User: I want to learn what makes a nanobody better against this target, a DUF2911 domain-containing protein from Flammeovirgaceae. What is the target, and where does the nanobody sit? Residues are numbered sequentially along each chain.
Target sequence: MSKFRNHFTGILIISILIIQSSCQKASPSQSLSETINGVTVKIDYHSPSVKGRDVWGSLVPYNEVWRTGANEATTFEVDQLVLVNGKKLPAGKYALFTIPGENNWEVIFNQNWDQWGKYDYDKAKDQLRIKVSSQTGQTFTEQMTFEITKDGTITFKWEALSLQFEVKPAH
Starting nanobody: QVQLVESGGGLVQAGGSLRLSCAASGFTIEGYIVAWYRQAPGKEREWVAAINDEEGATKYADSVKGRFTISRDNAKNTVYLQMNSLKPEDTAVYYCYVDDIPEYWGQGTQVTVSA

Here is the predicted structure of the unmutated complex.
């Protein structure tokens, strides 16, 4: 519907139009799907922006479980048994939680993927935890982003941080 | 610039009804989960209800099920909480909440239910 911050006196109506303050979604939803050697991997998340804030250790505290995004928990779905950094993850849909650290993160695949409206992390439902190293000083990424390559690399980047893990068919 | 403003609170007798509104500005609520929380004096803030835009599903705390109804009007960028059969234990400041980074909270609206 509407957009834009300002207009001149001559909006000139040229027709007339408009406008108007703009509204933007705070953290838009994103959906990724890729096929990795016959396995379908799907990630759904809400993508927050930095907006000039301190993110790591501030907006997103270290050593606390995080739903890895805004709004609903990020979900990770595979249609077959896979290896995630060499460890088995059964076919299914999972909430993808993380525990940020200064240099090392935990990535958690939790069976309670349908978490919305009320946010409760239940460690007893963890299917898999992996440790990954984070890299800092990377190219700045304003909106939090996941990427999936066809060879099975999953990359997470936000602000100046990135981390990666690998997904392969179990066979 | 992002703002959530609650309204509709007030004093009401037990058994009565109130309708709260949460108007958002500076962003659109479409596609987001919106929730209501409440905080009674001397207690922790507690979740009351939530509504999902994707499937129109709603969730409620057990203490309010059957009495409260959450709804949304995306065209008005507003979420509502219809509160029926109010009890004194429903007395609290009610907050609108959108779970984002950072979390967006409203300023709160007082609901007081007298015997």
């Amino acid at each position: 519907m509407s957009k834009f911050r300002n207009h001149f006196t001559g909006i000139l109506i040229i027709s007339i139009l408009i406008i108007q303050s703009s509204c933007q979604k705070a953290s838009p939803s994103q959906s990724l799907s890729e096929t990795i050697n016959g396995v379908t991997v799907k990630i759904d998340y809400h993508s927050p922006s930095v907006k000039g804030r301190d993110v790591w250790g501030s907006l997103v505290p270290y050593n606390e479980v995080w739903r890895t995004g805004a709004n609903e928990a990020t979900t990770f779905e595979v249609d077959q048994l896979v290896l995630v950094n060499g460890k088995k993850l059964p076919a299914g849909k999972y909430a993808l939680f993380t525990i940020p650290g200064e240099n090392n993160w935990e990535v958690i695949f939790n069976q309670n993927w349908d978490q919305w409206g009320k946010y409760d992390y239940d460690k007893a439902k963890d299917q898999l935890r992996i440790k990954v190293s984070s890299q800092t000083g990377q190219t700045f990424t304003e909106q939090m982003t996941f990427e999936i390559t066809k060879d099975g690399t999953i990359t997470f980047k936000w602000e100046a941080l990135s981390l990666q893990f690998e997904v392969k068919p179990a066979h | 610039q992002v703002q959530l403003v609650e309204s509709g609170g007030g004093l009401v007798q037990a058994g009565g009804s109130l309708r709260l509104s949460c108007a958002a500005s500076g962003f659109t609520i479409e596609g987001y989960i919106v929730a209501w929380y409440r905080q009674a004096p001397g207690k922790e803030r507690e979740w009351v209800a939530a509504i999902n835009d994707e499937e129109g599903a709603t969730k409620y705390a057990d203490s309010v099920k059957g009495r409260f109804t959450i709804s949304r009007d995306n065209a008005k960028n507003t979420v509502y909480l219809q509160m029926n059969s109010l009890k004194p234990e429903d007395t609290a400041v009610y907050y609108c909440y959108v779970d984002d980074i950072p979390e967006y909270w409203g300023q709160g609206t007082q609901v007081t239910v007298s015997a």

Expert: The target is a bacterial domain of a family named by number, and the sequence may be one domain of a longer protein. The nanobody lies mostly across target loops: Ser22 to Ser27, Pro48 to Arg53 with nearby Leu59, Trp66 to Glu72, and Asp114 to Tyr119. This surface mixes exposed backbone, greasy patches around Leu59 and Trp158, and charges such as Lys25, Arg67 and Glu72. In the starting design, CDR1 meets Lys25 and Asn71, CDR2 covers Trp116, and CDR3 reaches Arg67 and the Leu59 patch. Every verdict on binding here is read from the interfaces of predicted structures; nothing is measured.

User: Start with Asn52→Lys in CDR2 together with Asp100→Asn in CDR3. What happens?

Expert: Computed binding is about unchanged, so the starting design remains the parent. Asn52 rests against the target's Trp116; Lys52 keeps that contact and adds a salt bridge with the target's Glu72. Asp100 hydrogen-bonds to the target's Ser27 and touches Ala70, whereas Asn100 makes only loose contact there. The gain at one position may offset the loss at the other, though the pair can't separate them.

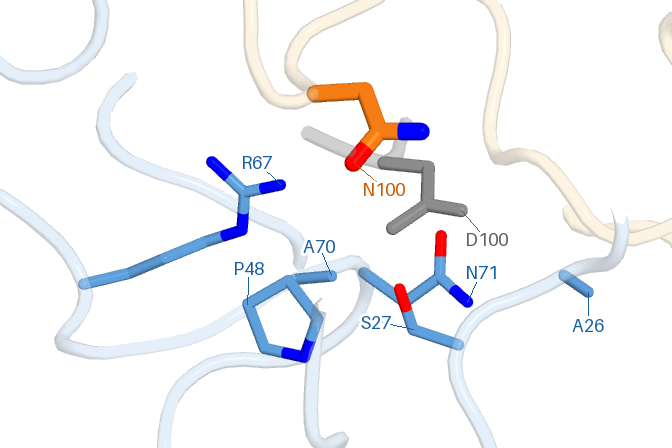
Close-up of Asp100→Asn (old side chain gray, new one orange, target residues blue), with the target's Ala26, Ser27, Pro48, Arg67, Ala70 and Asn71. In every panel, a dashed line is a polar contact in that particular model; some don't hold up in repeat predictions, and the text doesn't count them.

User: What about Asn52→Glu in CDR2 with Pro102→Thr in CDR3?

Expert: This variant is expected to be a weaker binder, and the parent stays. Asn52 sits against Trp116 and Pro102 against the target's Arg53, but the variant's placement is too uncertain to read new contacts. One plausible problem is charge: Glu52 would bring a second acid, beside the binder's Glu54, towards the target's Glu72. The share due to Thr102 is unknown.

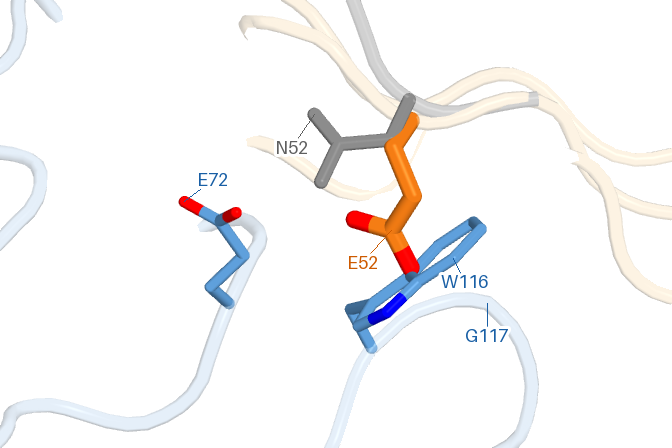
Close-up of Asn52→Glu, laid onto the earlier design's pose, with the target's Glu72, Trp116 and Gly117.

User: Next, Thr28→Ser in CDR1 and Thr58→Leu in CDR2?

Expert: Predicted affinity holds steady, so the parent is kept. Thr28 only grazes the target's Cys23, Gln24 and Lys25, and Ser28 has no lasting contact. Residue 58 skims Trp116 as either Thr or Leu. Neither position does much in this pose, which probably explains the flat result.

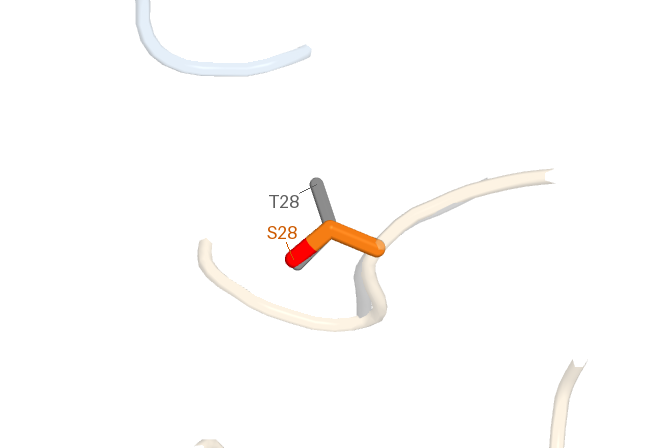
Close-up of Thr28→Ser, with the old binder laid onto the new pose; no target residue is close enough to be drawn.

User: Now Ile33→Trp in CDR1 with Ile101→Leu in CDR3?

Expert: This variant is expected to be a stronger binder, and it becomes the parent. Ile33 already lies against the target's Asn71, Glu72 and Trp116. Trp33 keeps those contacts, extends to Gly117 and adds a side-chain hydrogen bond to Asn71. Leu101 stays in the greasy pocket of Pro48, Leu59, Trp66 and Trp158, gaining Val60 but losing Ala70. The larger aromatic side chain at 33 likely helps by covering more surface, but the edits are not tested apart.

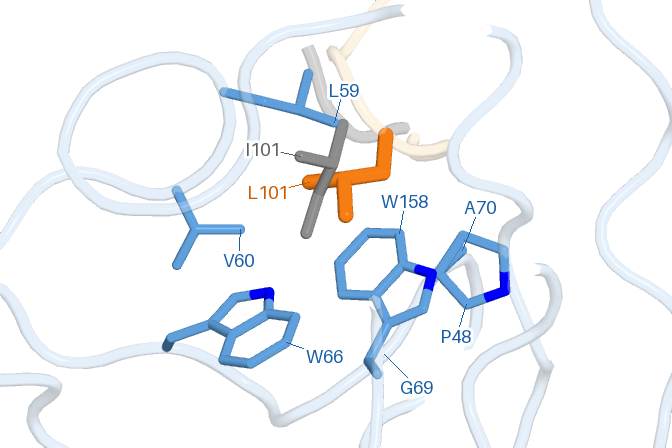
Close-up of Ile101→Leu, with the target's Pro48, Leu59, Val60, Trp66, Gly69, Ala70 and Trp158.

User: From that parent, what do Tyr32→Arg in CDR1 and Tyr104→Leu in CDR3 do?

Expert: Together they are expected to help, and both are carried forward. Tyr32 hydrogen-bonds to the backbone of the target's Ser27 and leans on Asn71. Arg32 instead bonds to the backbone of Gln24 and Lys25 while touching Ala26 and Asn71. Residue 104 has no steady target contact before or after. Arginine's long polar side chain may suit the exposed backbone here, but an indirect effect of Leu104 can't be excluded.

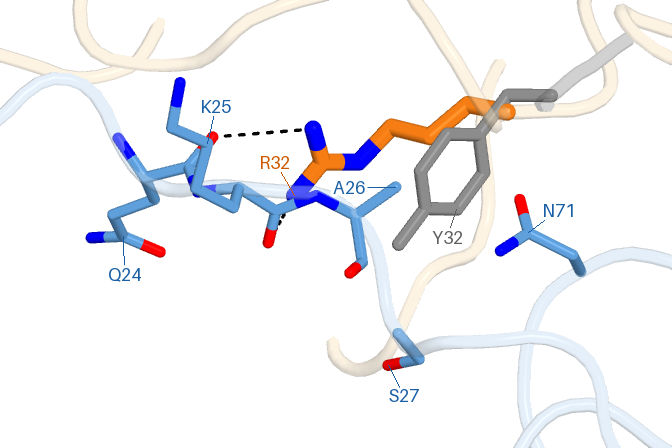
Close-up of Tyr32→Arg, with the target's Gln24, Lys25, Ala26, Ser27 and Asn71.

User: What if Ile51 in CDR2 becomes Val, a single small edit?

Expert: Ile51→Val is computed to be strongly unfavorable, and the parent stands. Both side chains only brush Trp116. The visible losses are elsewhere: Gly26, Phe27 and Thr28 in CDR1 all let go of the target's Gln24. The direct contacts at 51 don't explain so large a drop.

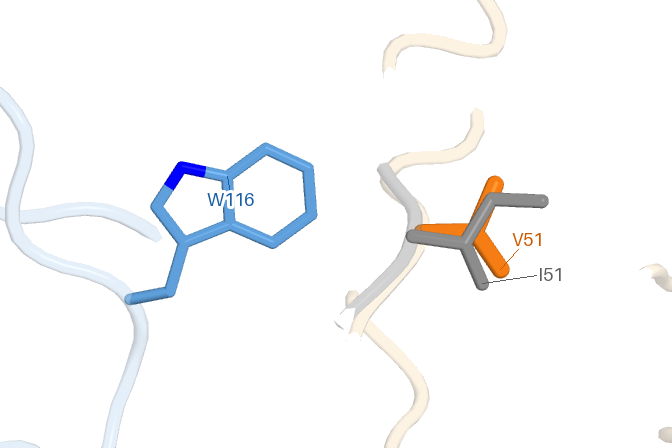
Close-up of Ile51→Val, with the target's Trp116.

User: And Trp33→Leu in CDR1 paired with Asp100→Tyr in CDR3?

Expert: Predicted affinity falls sharply, so the parent is unchanged. Trp33 spans Glu72, Trp116 and Gly117, while Asp100 hydrogen-bonds to Ser27 and Asn71. The variant has no dependable pose, so what replaces those contacts is unknown. Leucine is smaller than tryptophan and tyrosine much bulkier than aspartate, so both spots may fit poorly.

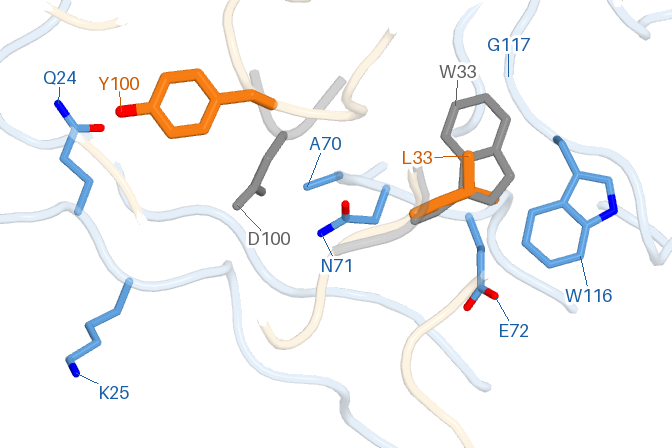
Close-up of Trp33→Leu and Asp100→Tyr, laid onto the earlier design's pose, with the target's Gln24, Lys25, Ala70, Asn71, Glu72, Trp116 and Gly117.

User: How about Arg32→His in CDR1 and Glu103→Met in CDR3?

Expert: This is expected to be a much weaker binder, and the parent stays. Arg32's hydrogen bonds to the backbone of Gln24 and Lys25 disappear, and His32 only grazes Ala26 and Asn71. Glu103 forms a salt bridge with the target's Lys118; uncharged Met103 cannot, and merely skims Tyr119. Both losses plausibly contribute, in unknown proportion.

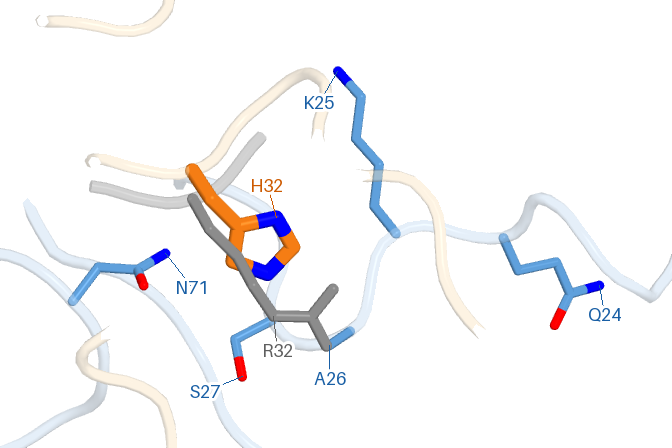
Close-up of Arg32→His, with the target's Gln24, Lys25, Ala26, Ser27 and Asn71.

User: Next, Gly26→Thr at the start of CDR1, with Tyr97→Ser in CDR3?

Expert: Computed binding goes down by a wide margin; neither edit is kept. Gly26 shares a backbone-to-backbone hydrogen bond with the target's Gln24, and Tyr97 lies against Tyr119. The variant's pose is unreliable, so the fate of both contacts is unclear. Serine is far smaller than tyrosine and lacks its ring, a likely loss at 97, while the effect of Thr26 remains open.

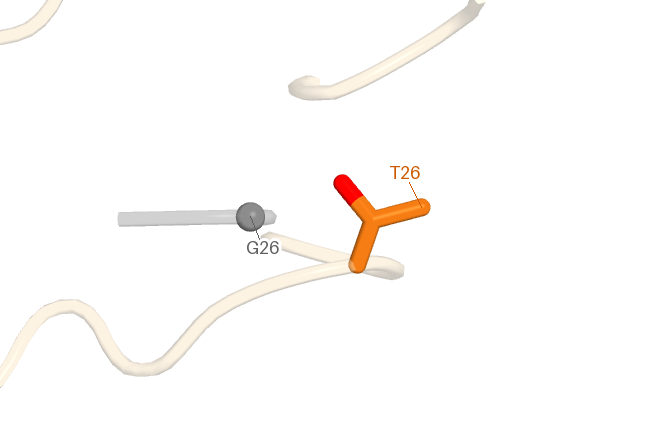
Close-up of Gly26→Thr; no target residue is close enough to be drawn.

User: What does Pro102→Arg in CDR3 do on its own?

Expert: It is expected to hurt badly, and Pro102 stays in the parent. Pro102 rests against the target's Leu59, a nonpolar partner. No trustworthy pose shows where Arg102 goes, but a positive charge near Leu59 and the target's own Arg53 is a plausible mismatch.

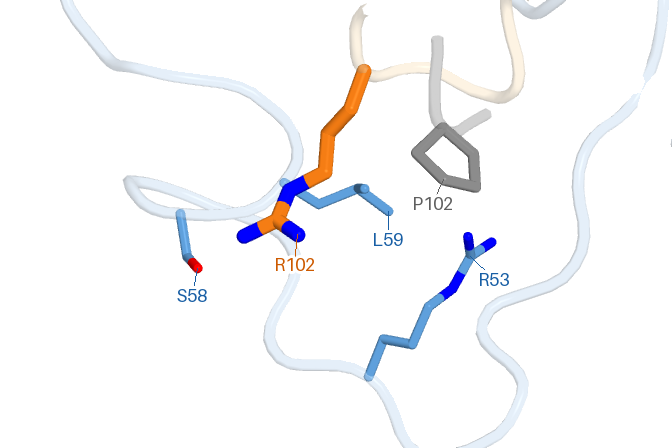
Close-up of Pro102→Arg, with the target's Arg53, Ser58 and Leu59.

User: Back in CDR1, what about Arg32→Leu alone?

Expert: This variant is expected to be a stronger binder, and Leu32 enters the parent. It gives up Arg32's hydrogen bonds to the Gln24 and Lys25 backbone but still covers Ala26 and Asn71. Nearby, Gly31's backbone and Trp33's side chain gain hydrogen bonds to Asn71, while Asp100 loses its contacts with that residue. A nonpolar side chain may pay less than a charged one to be buried here.

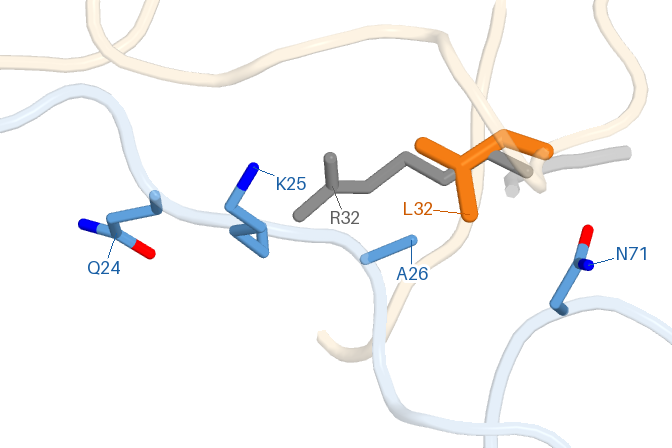
Close-up of Arg32→Leu, with the target's Gln24, Lys25, Ala26 and Asn71.

User: Then Leu32→Pro in CDR1 with Asn52→Arg in CDR2?

Expert: Predicted affinity drops steeply, and the parent is retained. Arg52 keeps Trp116 and gains salt bridges with Glu72 and Asp114, replacing Asn52's hydrogen bond to Glu72. Pro32, however, touches only Ala26, and backbone hydrogen bonds from Gly26 to Gln24 and from Gly31 to Asn71 vanish. Proline's rigid ring may disturb the loop; in any case, the new salt bridges don't rescue the variant.

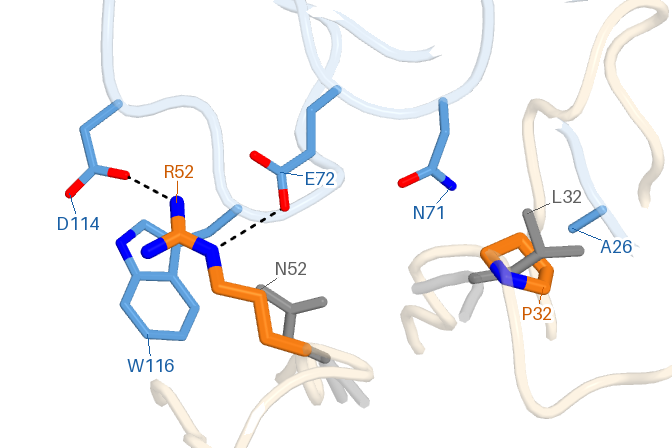
Close-up of Asn52→Arg and Leu32→Pro, with the target's Ala26, Asn71, Glu72, Asp114 and Trp116.

User: What about Asp100→Ser in CDR3 by itself?

Expert: This edit is computed to be highly unfavorable, leaving the parent as it is. Asp100 touches Ala26 and Ser27 and hydrogen-bonds to both the backbone and side chain of Ser27. The variant has no clear pose to compare. Serine is shorter and uncharged, so it probably can't replace that set of contacts.

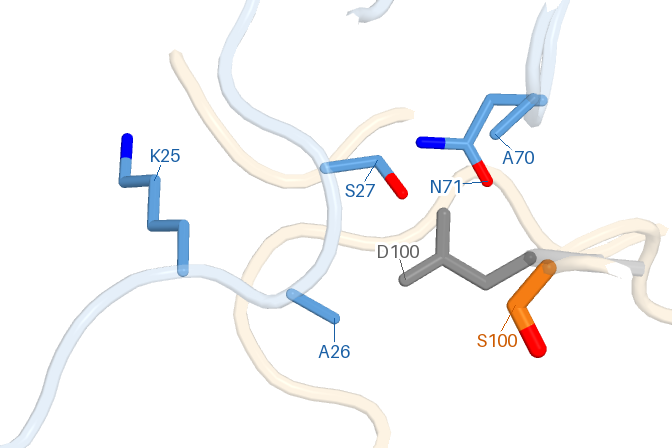
Close-up of Asp100→Ser, with the target's Lys25, Ala26, Ser27, Ala70 and Asn71.

User: And Trp33→Ile in CDR1 with Asp100→Gly in CDR3?

Expert: This is expected to be a far weaker binder, so the parent remains. Ile33 still meets Asn71, Glu72 and Trp116 but loses Gly117, Tyr119 and the hydrogen bonds to Asn71. Gly100 has no steady contact where Asp100 held Ser27. The binder also shifts, and CDR1 releases Gln24. Missing side-chain bulk at both positions likely matters, though the two effects can't be divided.

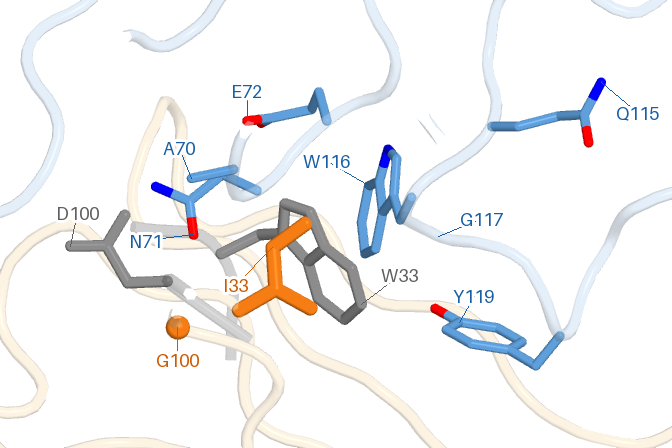
Close-up of Trp33→Ile and Asp100→Gly, with the target's Ala70, Asn71, Glu72, Gln115, Trp116, Gly117 and Tyr119.

User: Now Thr28→Trp in CDR1 and Asp99→Asn in CDR3?

Expert: Computed binding goes up, and both edits join the parent. Thr28 touches Lys25; Trp28 also covers Cys23 and keeps the backbone pairing with Gln24. Asn99 swaps Asp99's salt bridge with the target's Arg67 for a hydrogen bond, while holding its contacts with Tyr119 and Asn71. The broad aromatic surface of Trp28 is a plausible source of the gain, but the share due to Asn99 is unresolved.

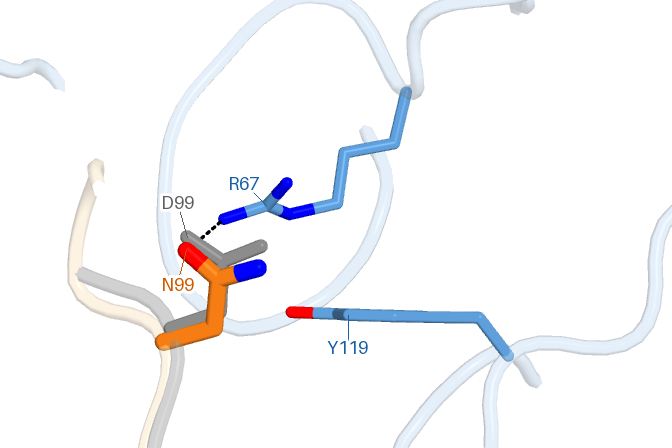
Close-up of Asp99→Asn, with the target's Arg67 and Tyr119.

User: What do Trp33→Ile in CDR1 and Asn99→Gln in CDR3 do to this parent?

Expert: Together they are expected to hurt severely, and the parent keeps Trp33 and Asn99. Trp33 spans Asn71 to Tyr119, and Asn99 hydrogen-bonds to Arg67 and, through its backbone, to Asn71. The variant's pose is too uncertain to show what survives. Isoleucine offers less surface than tryptophan, and the longer glutamine may not fit where asparagine does.

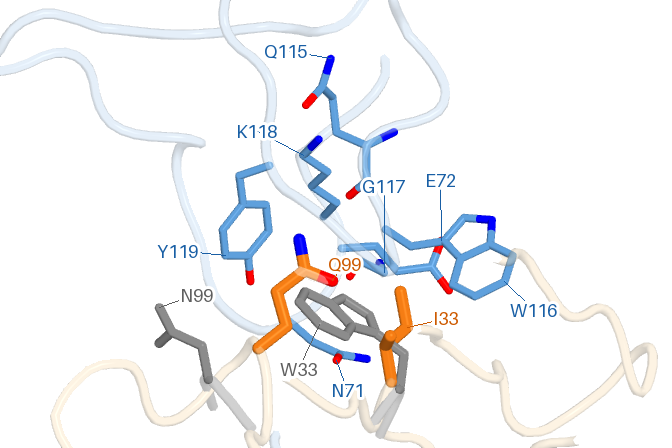
Close-up of Trp33→Ile and Asn99→Gln, laid onto the earlier design's pose, with the target's Asn71, Glu72, Gln115, Trp116, Gly117, Lys118 and Tyr119.

User: Which design is best overall, and what does this target want from a binder?

Expert: The best is the parent carrying Trp28, Leu32, Trp33, Asn99, Leu101 and Leu104, predicted to bind far more strongly than the start.
Best design: QVQLVESGGGLVQAGGSLRLSCAASGFWIEGLWVAWYRQAPGKEREWVAAINDEEGATKYADSVKGRFTISRDNAKNTVYLQMNSLKPEDTAVYYCYVNDLPELWGQGTQVTVSA

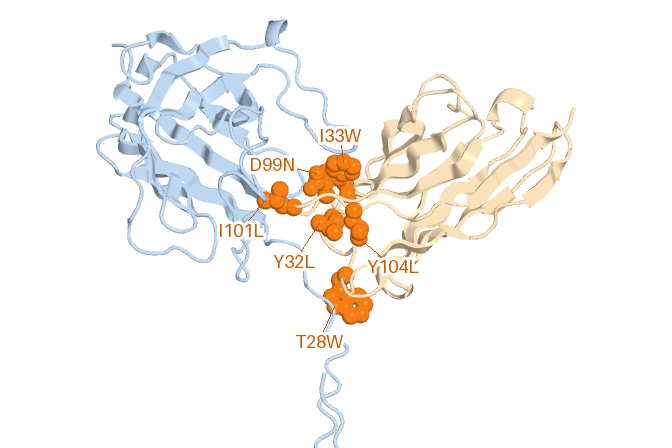
The whole final complex, target pale blue and binder pale orange, with the side chains that differ from the start as orange spheres.

The predictions favor a broad aromatic at 33, lying across Asn71, Glu72, Trp116 and Gly117; every variant that shrinks Trp33 falls sharply, though always alongside another edit. At 32, leucine against Ala26 and Asn71 is the clearest gain, since it is tested alone, while proline and histidine appear only in losing pairs. Trp28 seems useful over Cys23 and Lys25.

In CDR3, keep Asp100 for Ser27: serine alone is predicted to be very costly, and glycine and tyrosine appear in failed pairs. Asparagine there came out even in the starting design, alongside Lys52. Asn99 suits Arg67 and Asn71, Leu101 fills the greasy pocket, and Pro102 should stay nonpolar against Leu59, with arginine clearly disfavored.

In CDR2, keep Ile51, even though its contacts don't show why. Neutral Asn52 serves well beside Glu72 and Trp116; another acid there looks risky, and added positive charge shows no clear benefit. Above all, avoid trading a well-fitted contact for a new charge, and treat lessons from paired edits as provisional.